Scientist: The target is the dinitrogenase iron-molybdenum cofactor biosynthesis protein, with this sequence: MKIAIPMDDKTMEGDVCISFGRAPYFLFYDIETKDVVFIENSAATSQGGAGIKAAQMVVDNQVDALLTPRCGENAAEVLNAANVKIYKTSSASVQDNIAAFEEGTLPLLDEIHAGFHGHGGK

The starting nanobody, numbered sequentially along its chain, is: QVQLQESGGGLVQAGGSLRLSCTASGRTKHLLSMGWFRQAPGKDREFVAAIRLLSGRTDNAGSVKGRFTISRDNAKNTVYLQMNSLKPEDTAVYYCAAGLRGAGGIESGYDYWGQGTQVTVSS

All structures and binding effects here are model predictions, not experimental findings.

The first trial mutates the binder's CDR1, R to V at position 27 and K to R at position 29. With only those differences, would binding stay the same?

Colleague: No, it is predicted to increase, and this becomes the incumbent. V27 grazes the target's N83 as R27 did, and R29 keeps the lysine's packing and salt bridge with the target's D64. These similar contacts don't explain the gain, and neither mutation can take sole credit.

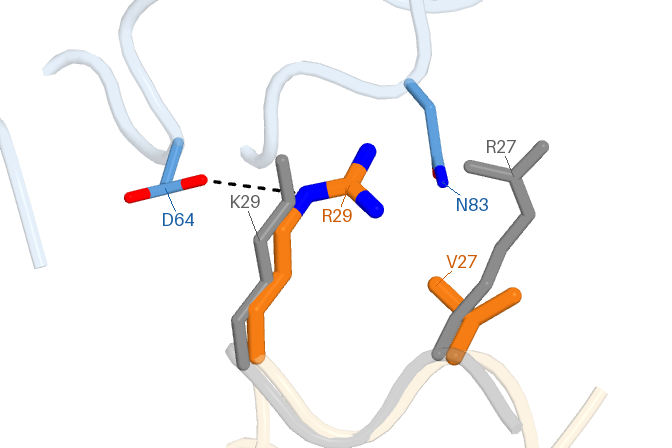
R to V at 27 and K to R at 29 near target D64 and N83, with old side chains gray, new ones orange and target residues blue. Here and below, any dashes link polar atoms that lie close in one sampled model; the text goes by what most predictions agree on, which may be fewer bonds.

Scientist: Would V to R at position 27 with R to S at position 29 make a stronger or a weaker candidate?

Colleague: Weaker, by prediction. R27 rests more fully against the target's N83, but S29 offers D64 just a hydrogen bond in place of packing and a salt bridge. The short, neutral serine may be the cost, though both positions change.

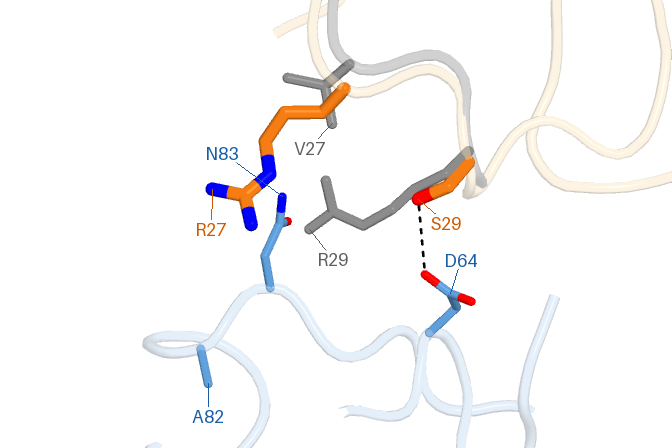
V to R at 27 and R to S at 29, with target D64, A82 and N83.

Scientist: Is R to F at position 29, on its own, a gain or a loss?

Colleague: A large predicted loss. The salt bridge partner for the target's D64 is gone, and no reliable bound arrangement emerges. A rigid aromatic ring may fit poorly where a flexible chain lay.

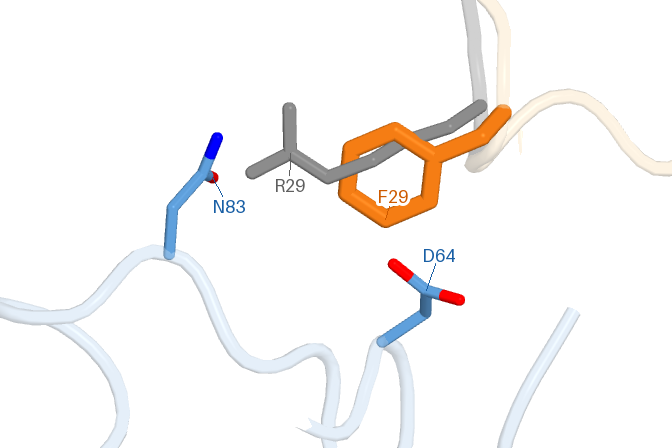
R to F at 29, overlaid on the incumbent's pose, with target D64 and N83.

Scientist: Is the variant with R to I at position 29 worse at binding than the incumbent?

Colleague: No, it is predicted to be about equivalent, so R29 stays. I29 leaves the target's D64 and lies against M1, while the binder's L54 picks up the target's I31. Hydrophobic contact can apparently stand in for the salt bridge.

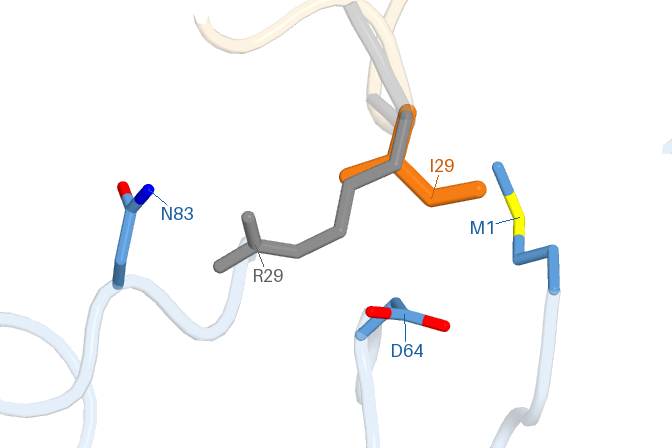
R to I at 29, with target M1, D64 and N83.

Scientist: If V to Q at position 27 were the only difference, would binding stay the same?

Colleague: Yes, roughly, in the prediction. Glutamine's amide forms a hydrogen bond to the target's N83, which valine only brushes. That bond may merely replace one to water, and the incumbent keeps V27.

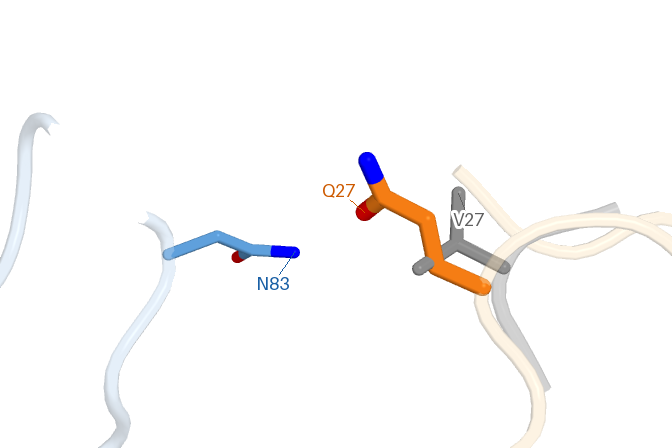
V to Q at 27, with target N83.

Scientist: In CDR2, would L to N at position 54 with S to Y at position 55 be stronger or weaker?

Colleague: Much weaker, the model suggests. In the incumbent, L54 sits against the target's F101 and E102, and S55 hydrogen-bonds to E103. The variant has no dependable placement. Asparagine may be too polar or tyrosine too bulky, but this trial can't separate them.

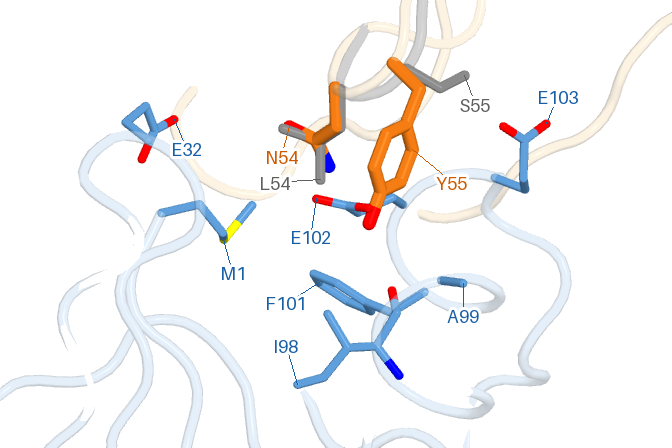
L to N at 54 and S to Y at 55, overlaid on the incumbent's pose, with target F101, E102 and E103.

Scientist: In CDR3, is R to A at position 101 with G to H at position 102 a gain or a loss?

Colleague: A predicted loss. R101 skims the target's G104 and L108, and A101 skims G104 and L106. H102 keeps glycine's backbone hydrogen bond to G104 and adds packing there, while the binder's R52 gains a salt bridge to E103. These contacts don't explain the decline, though losing a positive charge near an acidic surface might.

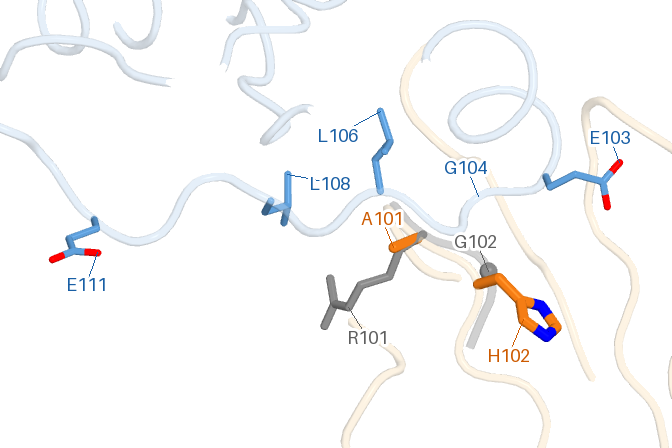
R to A at 101 and G to H at 102, with target G104, L106, L108 and E111.

Scientist: Is R to H at position 52 with R to N at position 101 worse than the incumbent?

Colleague: Yes, far worse by prediction. Both arginines touch the target only lightly, R52 at E103 and R101 at G104 and L108, yet the variant finds no convincing pose. Removing two positive charges could matter more than those contacts imply.

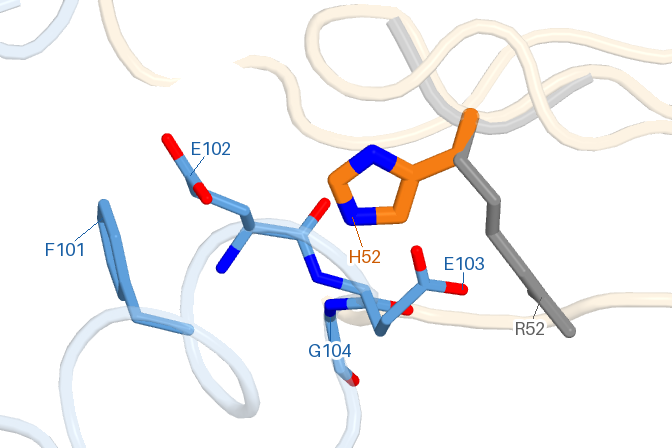
R to H at 52, overlaid on the incumbent's pose, with target E102, E103 and G104.

Scientist: With H to M at position 30 and S to E at position 55, would binding be unchanged?

Colleague: No, it is expected to fall sharply. The binder's H30 nestles against the target's D64, N83 and K85 and hydrogen-bonds to the N83 backbone. Methionine can't provide that bond, and glutamate puts a negative charge where S55 bonds to the target's E103. Either could explain why the complex becomes uncertain.

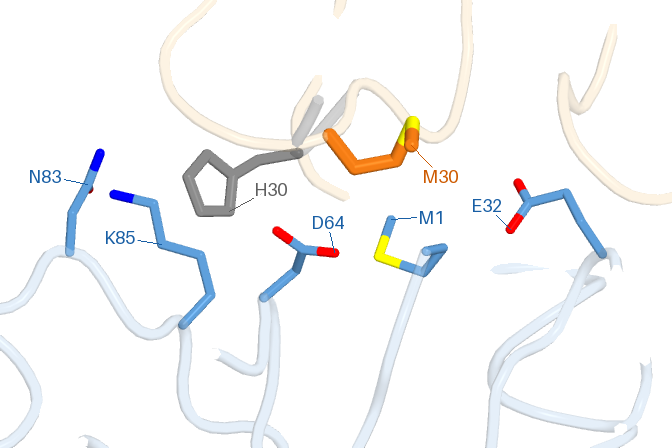
H to M at 30, overlaid on the incumbent's pose, with target D64, N83 and K85.

Scientist: Would R to N at position 52 alone give a stronger or a weaker candidate?

Colleague: A far weaker one, as modelled, with no trustworthy pose. This isolates R52, which matters despite its faint contact with the target's E103. Its reach and charge probably suit that acidic stretch.

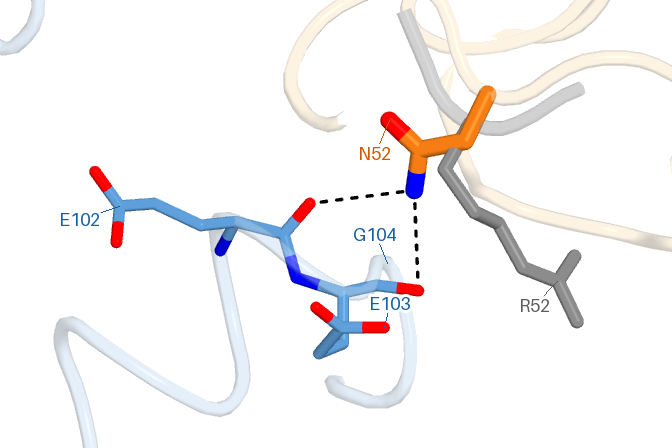
R to N at 52, with target E102, E103 and G104.

Scientist: Is H to W at position 30 with R to Y at position 52 a gain or a loss?

Colleague: A heavy predicted loss. W30 still leans on the target's K85, but loses histidine's contacts with D64 and N83, including the hydrogen bond. Y52 grazes E103 as arginine did, without the charge. Both could contribute.

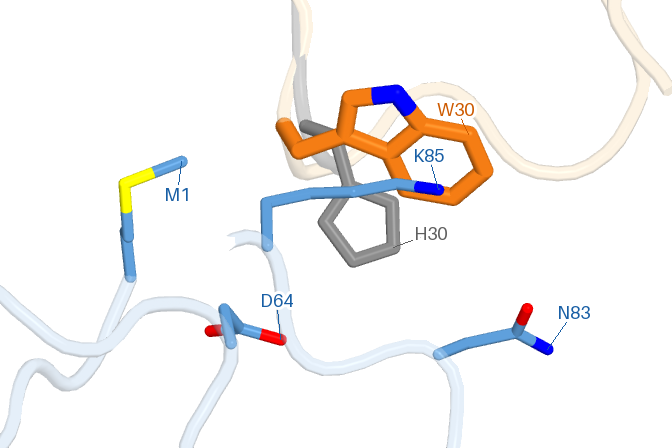
H to W at 30, with target D64, N83 and K85.

Scientist: Is H to N at position 30 with L to N at position 54 worse than the incumbent?

Colleague: Yes, predicted to be much worse, with no settled binding arrangement. Asparagine can hydrogen-bond, but offers less surface than H30 against the target's K85 and less hydrophobic contact than L54 against F101. The blame can't be divided.

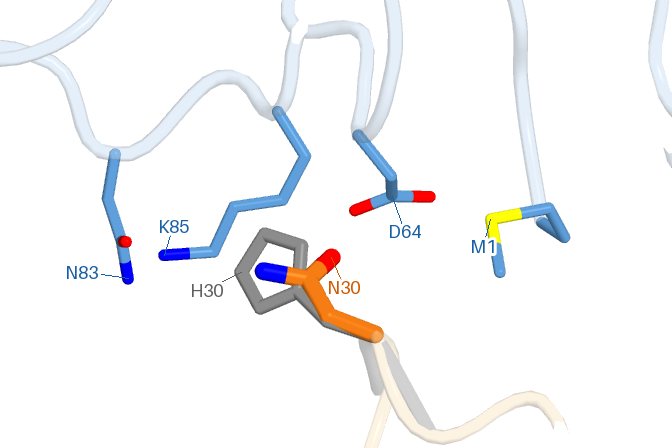
H to N at 30, overlaid on the incumbent's pose, with target D64, N83 and K85.

Scientist: With L to F at position 32 and S to H at position 55, would binding stay the same?

Colleague: No, computed binding drops steeply. The binder's L32 fits against the target's Y87 and F101, and S55 bonds to E103. Both replacements are larger, so crowding is plausible, but the variant can't be placed well enough to tell.

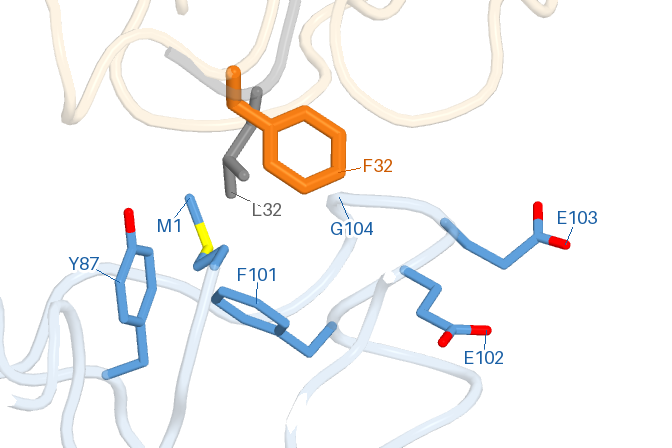
L to F at 32, with target M1, Y87 and F101.

Scientist: Would G to Y at position 102 make a stronger or a weaker candidate?

Colleague: Stronger, by prediction, and it becomes the incumbent. Y102 preserves the backbone-to-backbone hydrogen bond with the target's G104 and adds packing on that residue, whose lack of a side chain probably leaves room. Elsewhere, the binder's R52 gains a salt bridge with E103, and L54 reaches I31. Histidine added similar contacts here in a losing trial, but came with alanine at 101.

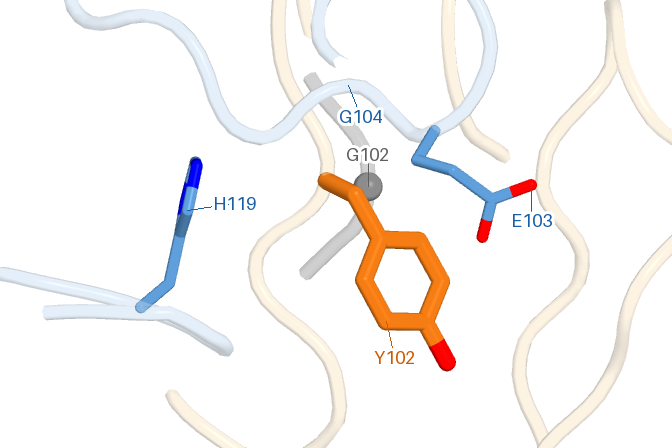
G to Y at 102, with target E103, G104 and H119.

Scientist: Is H to L at position 30 with Y to H at position 102 a gain or a loss?

Colleague: A large loss in the model, leaving no credible pose. Leucine can't make H30's hydrogen bond to the target's N83, and histidine offers a smaller ring to G104. An earlier variant with H102 did hold a pose, which makes position 30 the likelier cause.

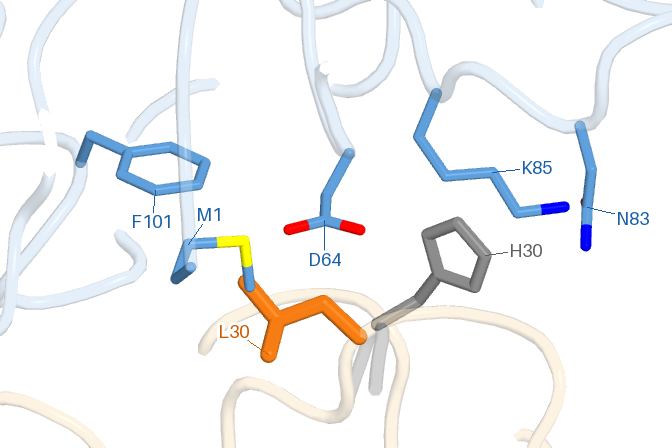
H to L at 30, overlaid on the incumbent's pose, with target D64, N83 and K85.

Scientist: Is H to I at position 30 with Y to G at position 102 worse than the incumbent?

Colleague: Yes, far worse as predicted, with the pose unresolved. Glycine gives up the packing on the target's G104, but the previous incumbent held its pose with G102 and differs from this variant only at 30. That points to isoleucine as a poor substitute for histidine among the target's polar D64, N83 and K85.

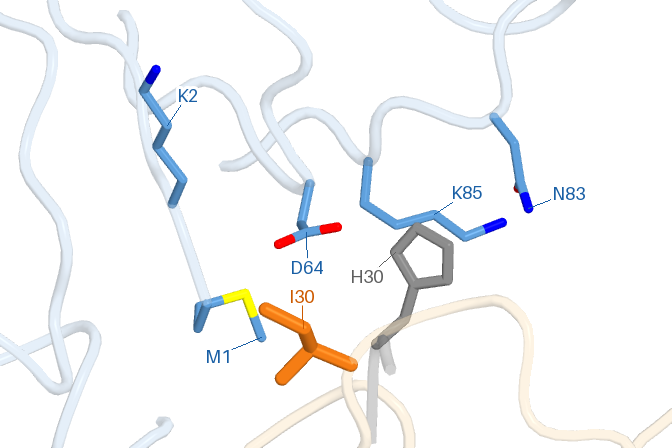
H to I at 30, overlaid on the incumbent's pose, with target D64, N83 and K85.

Scientist: If R to G at position 29 were the only difference, would binding stay the same?

Colleague: No, it is predicted to decrease greatly. The salt bridge to the target's D64 disappears, and G29 hardly reaches M1. Since isoleucine was tolerated, the likely problem is having no side chain to compensate, perhaps along with a looser loop.

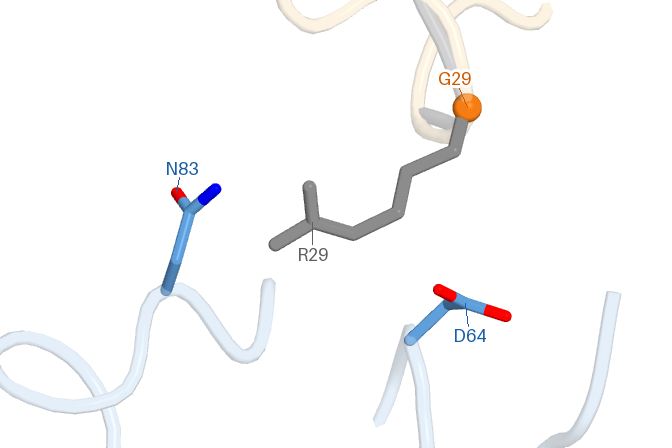
R to G at 29, with target D64 and N83.

Scientist: With Y102 now present, would R to N at position 52 be stronger or weaker?

Colleague: Much weaker, the prediction says. R52 engages the target's E103 through packing, a salt bridge and a bond to its backbone. N52 bonds only to the backbones of E102 and E103, and the binder's S55 loses its bond to E103. A new contact between binder L32 and target M1 doesn't make up for this.

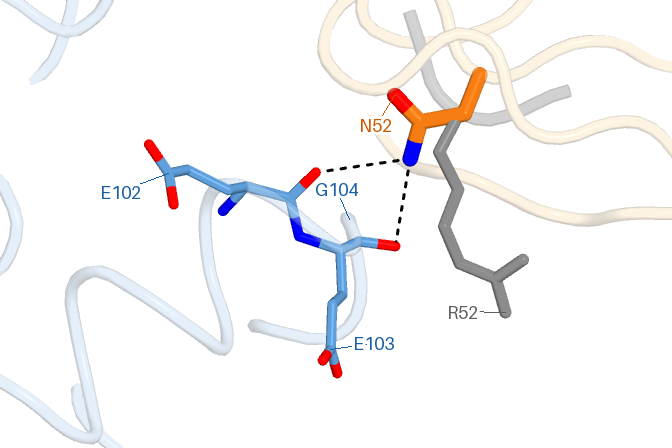
R to N at 52, with target E102, E103 and G104.

Scientist: Which design is best overall?

Colleague: The incumbent, carrying V27, R29 and Y102. It is predicted to bind far better than the start, with moderate confidence in its interface. Its sequence is: QVQLQESGGGLVQAGGSLRLSCTASGVTRHLLSMGWFRQAPGKDREFVAAIRLLSGRTDNAGSVKGRFTISRDNAKNTVYLQMNSLKPEDTAVYYCAAGLRYAGGIESGYDYWGQGTQVTVSS

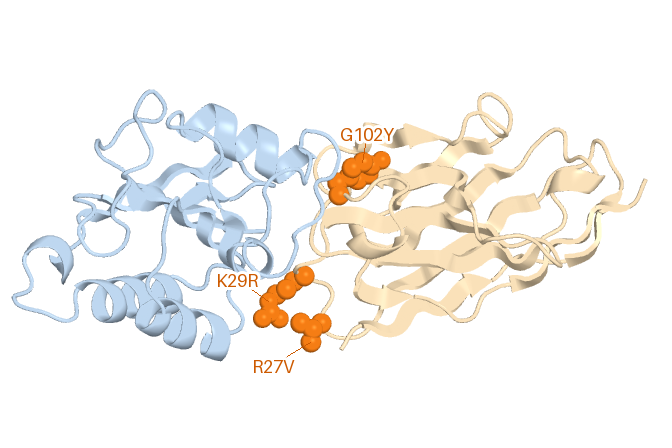
The final complex, target pale blue and binder pale orange, with side chains that differ from the start as orange spheres.

Scientist: What does this target want from a binder?

Colleague: The predictions favor positive charge facing its acidic residues: binder R52 and R57 at E103, R101 at E111, and R29 at D64. R52 has the clearest support, while position 29 also accepts isoleucine. They favor histidine at 30 for packing and hydrogen bonding around the target's N83, and tyrosine at 102 against G104. Position 27 takes valine or glutamine.

The binder's L32, L54 and L100 cover the target's hydrophobic Y87, F101, I31 and L108, and the small S55 bonds to E103. Support for these is less direct, since 32, 54 and 55 change only in pairs, and 100, like 57, is never varied.

The predictions argue against phenylalanine or glycine at 29, neutral replacements for R52 and giving up H30, and more tentatively against a polar residue at 54 or larger side chains at 32 and 55.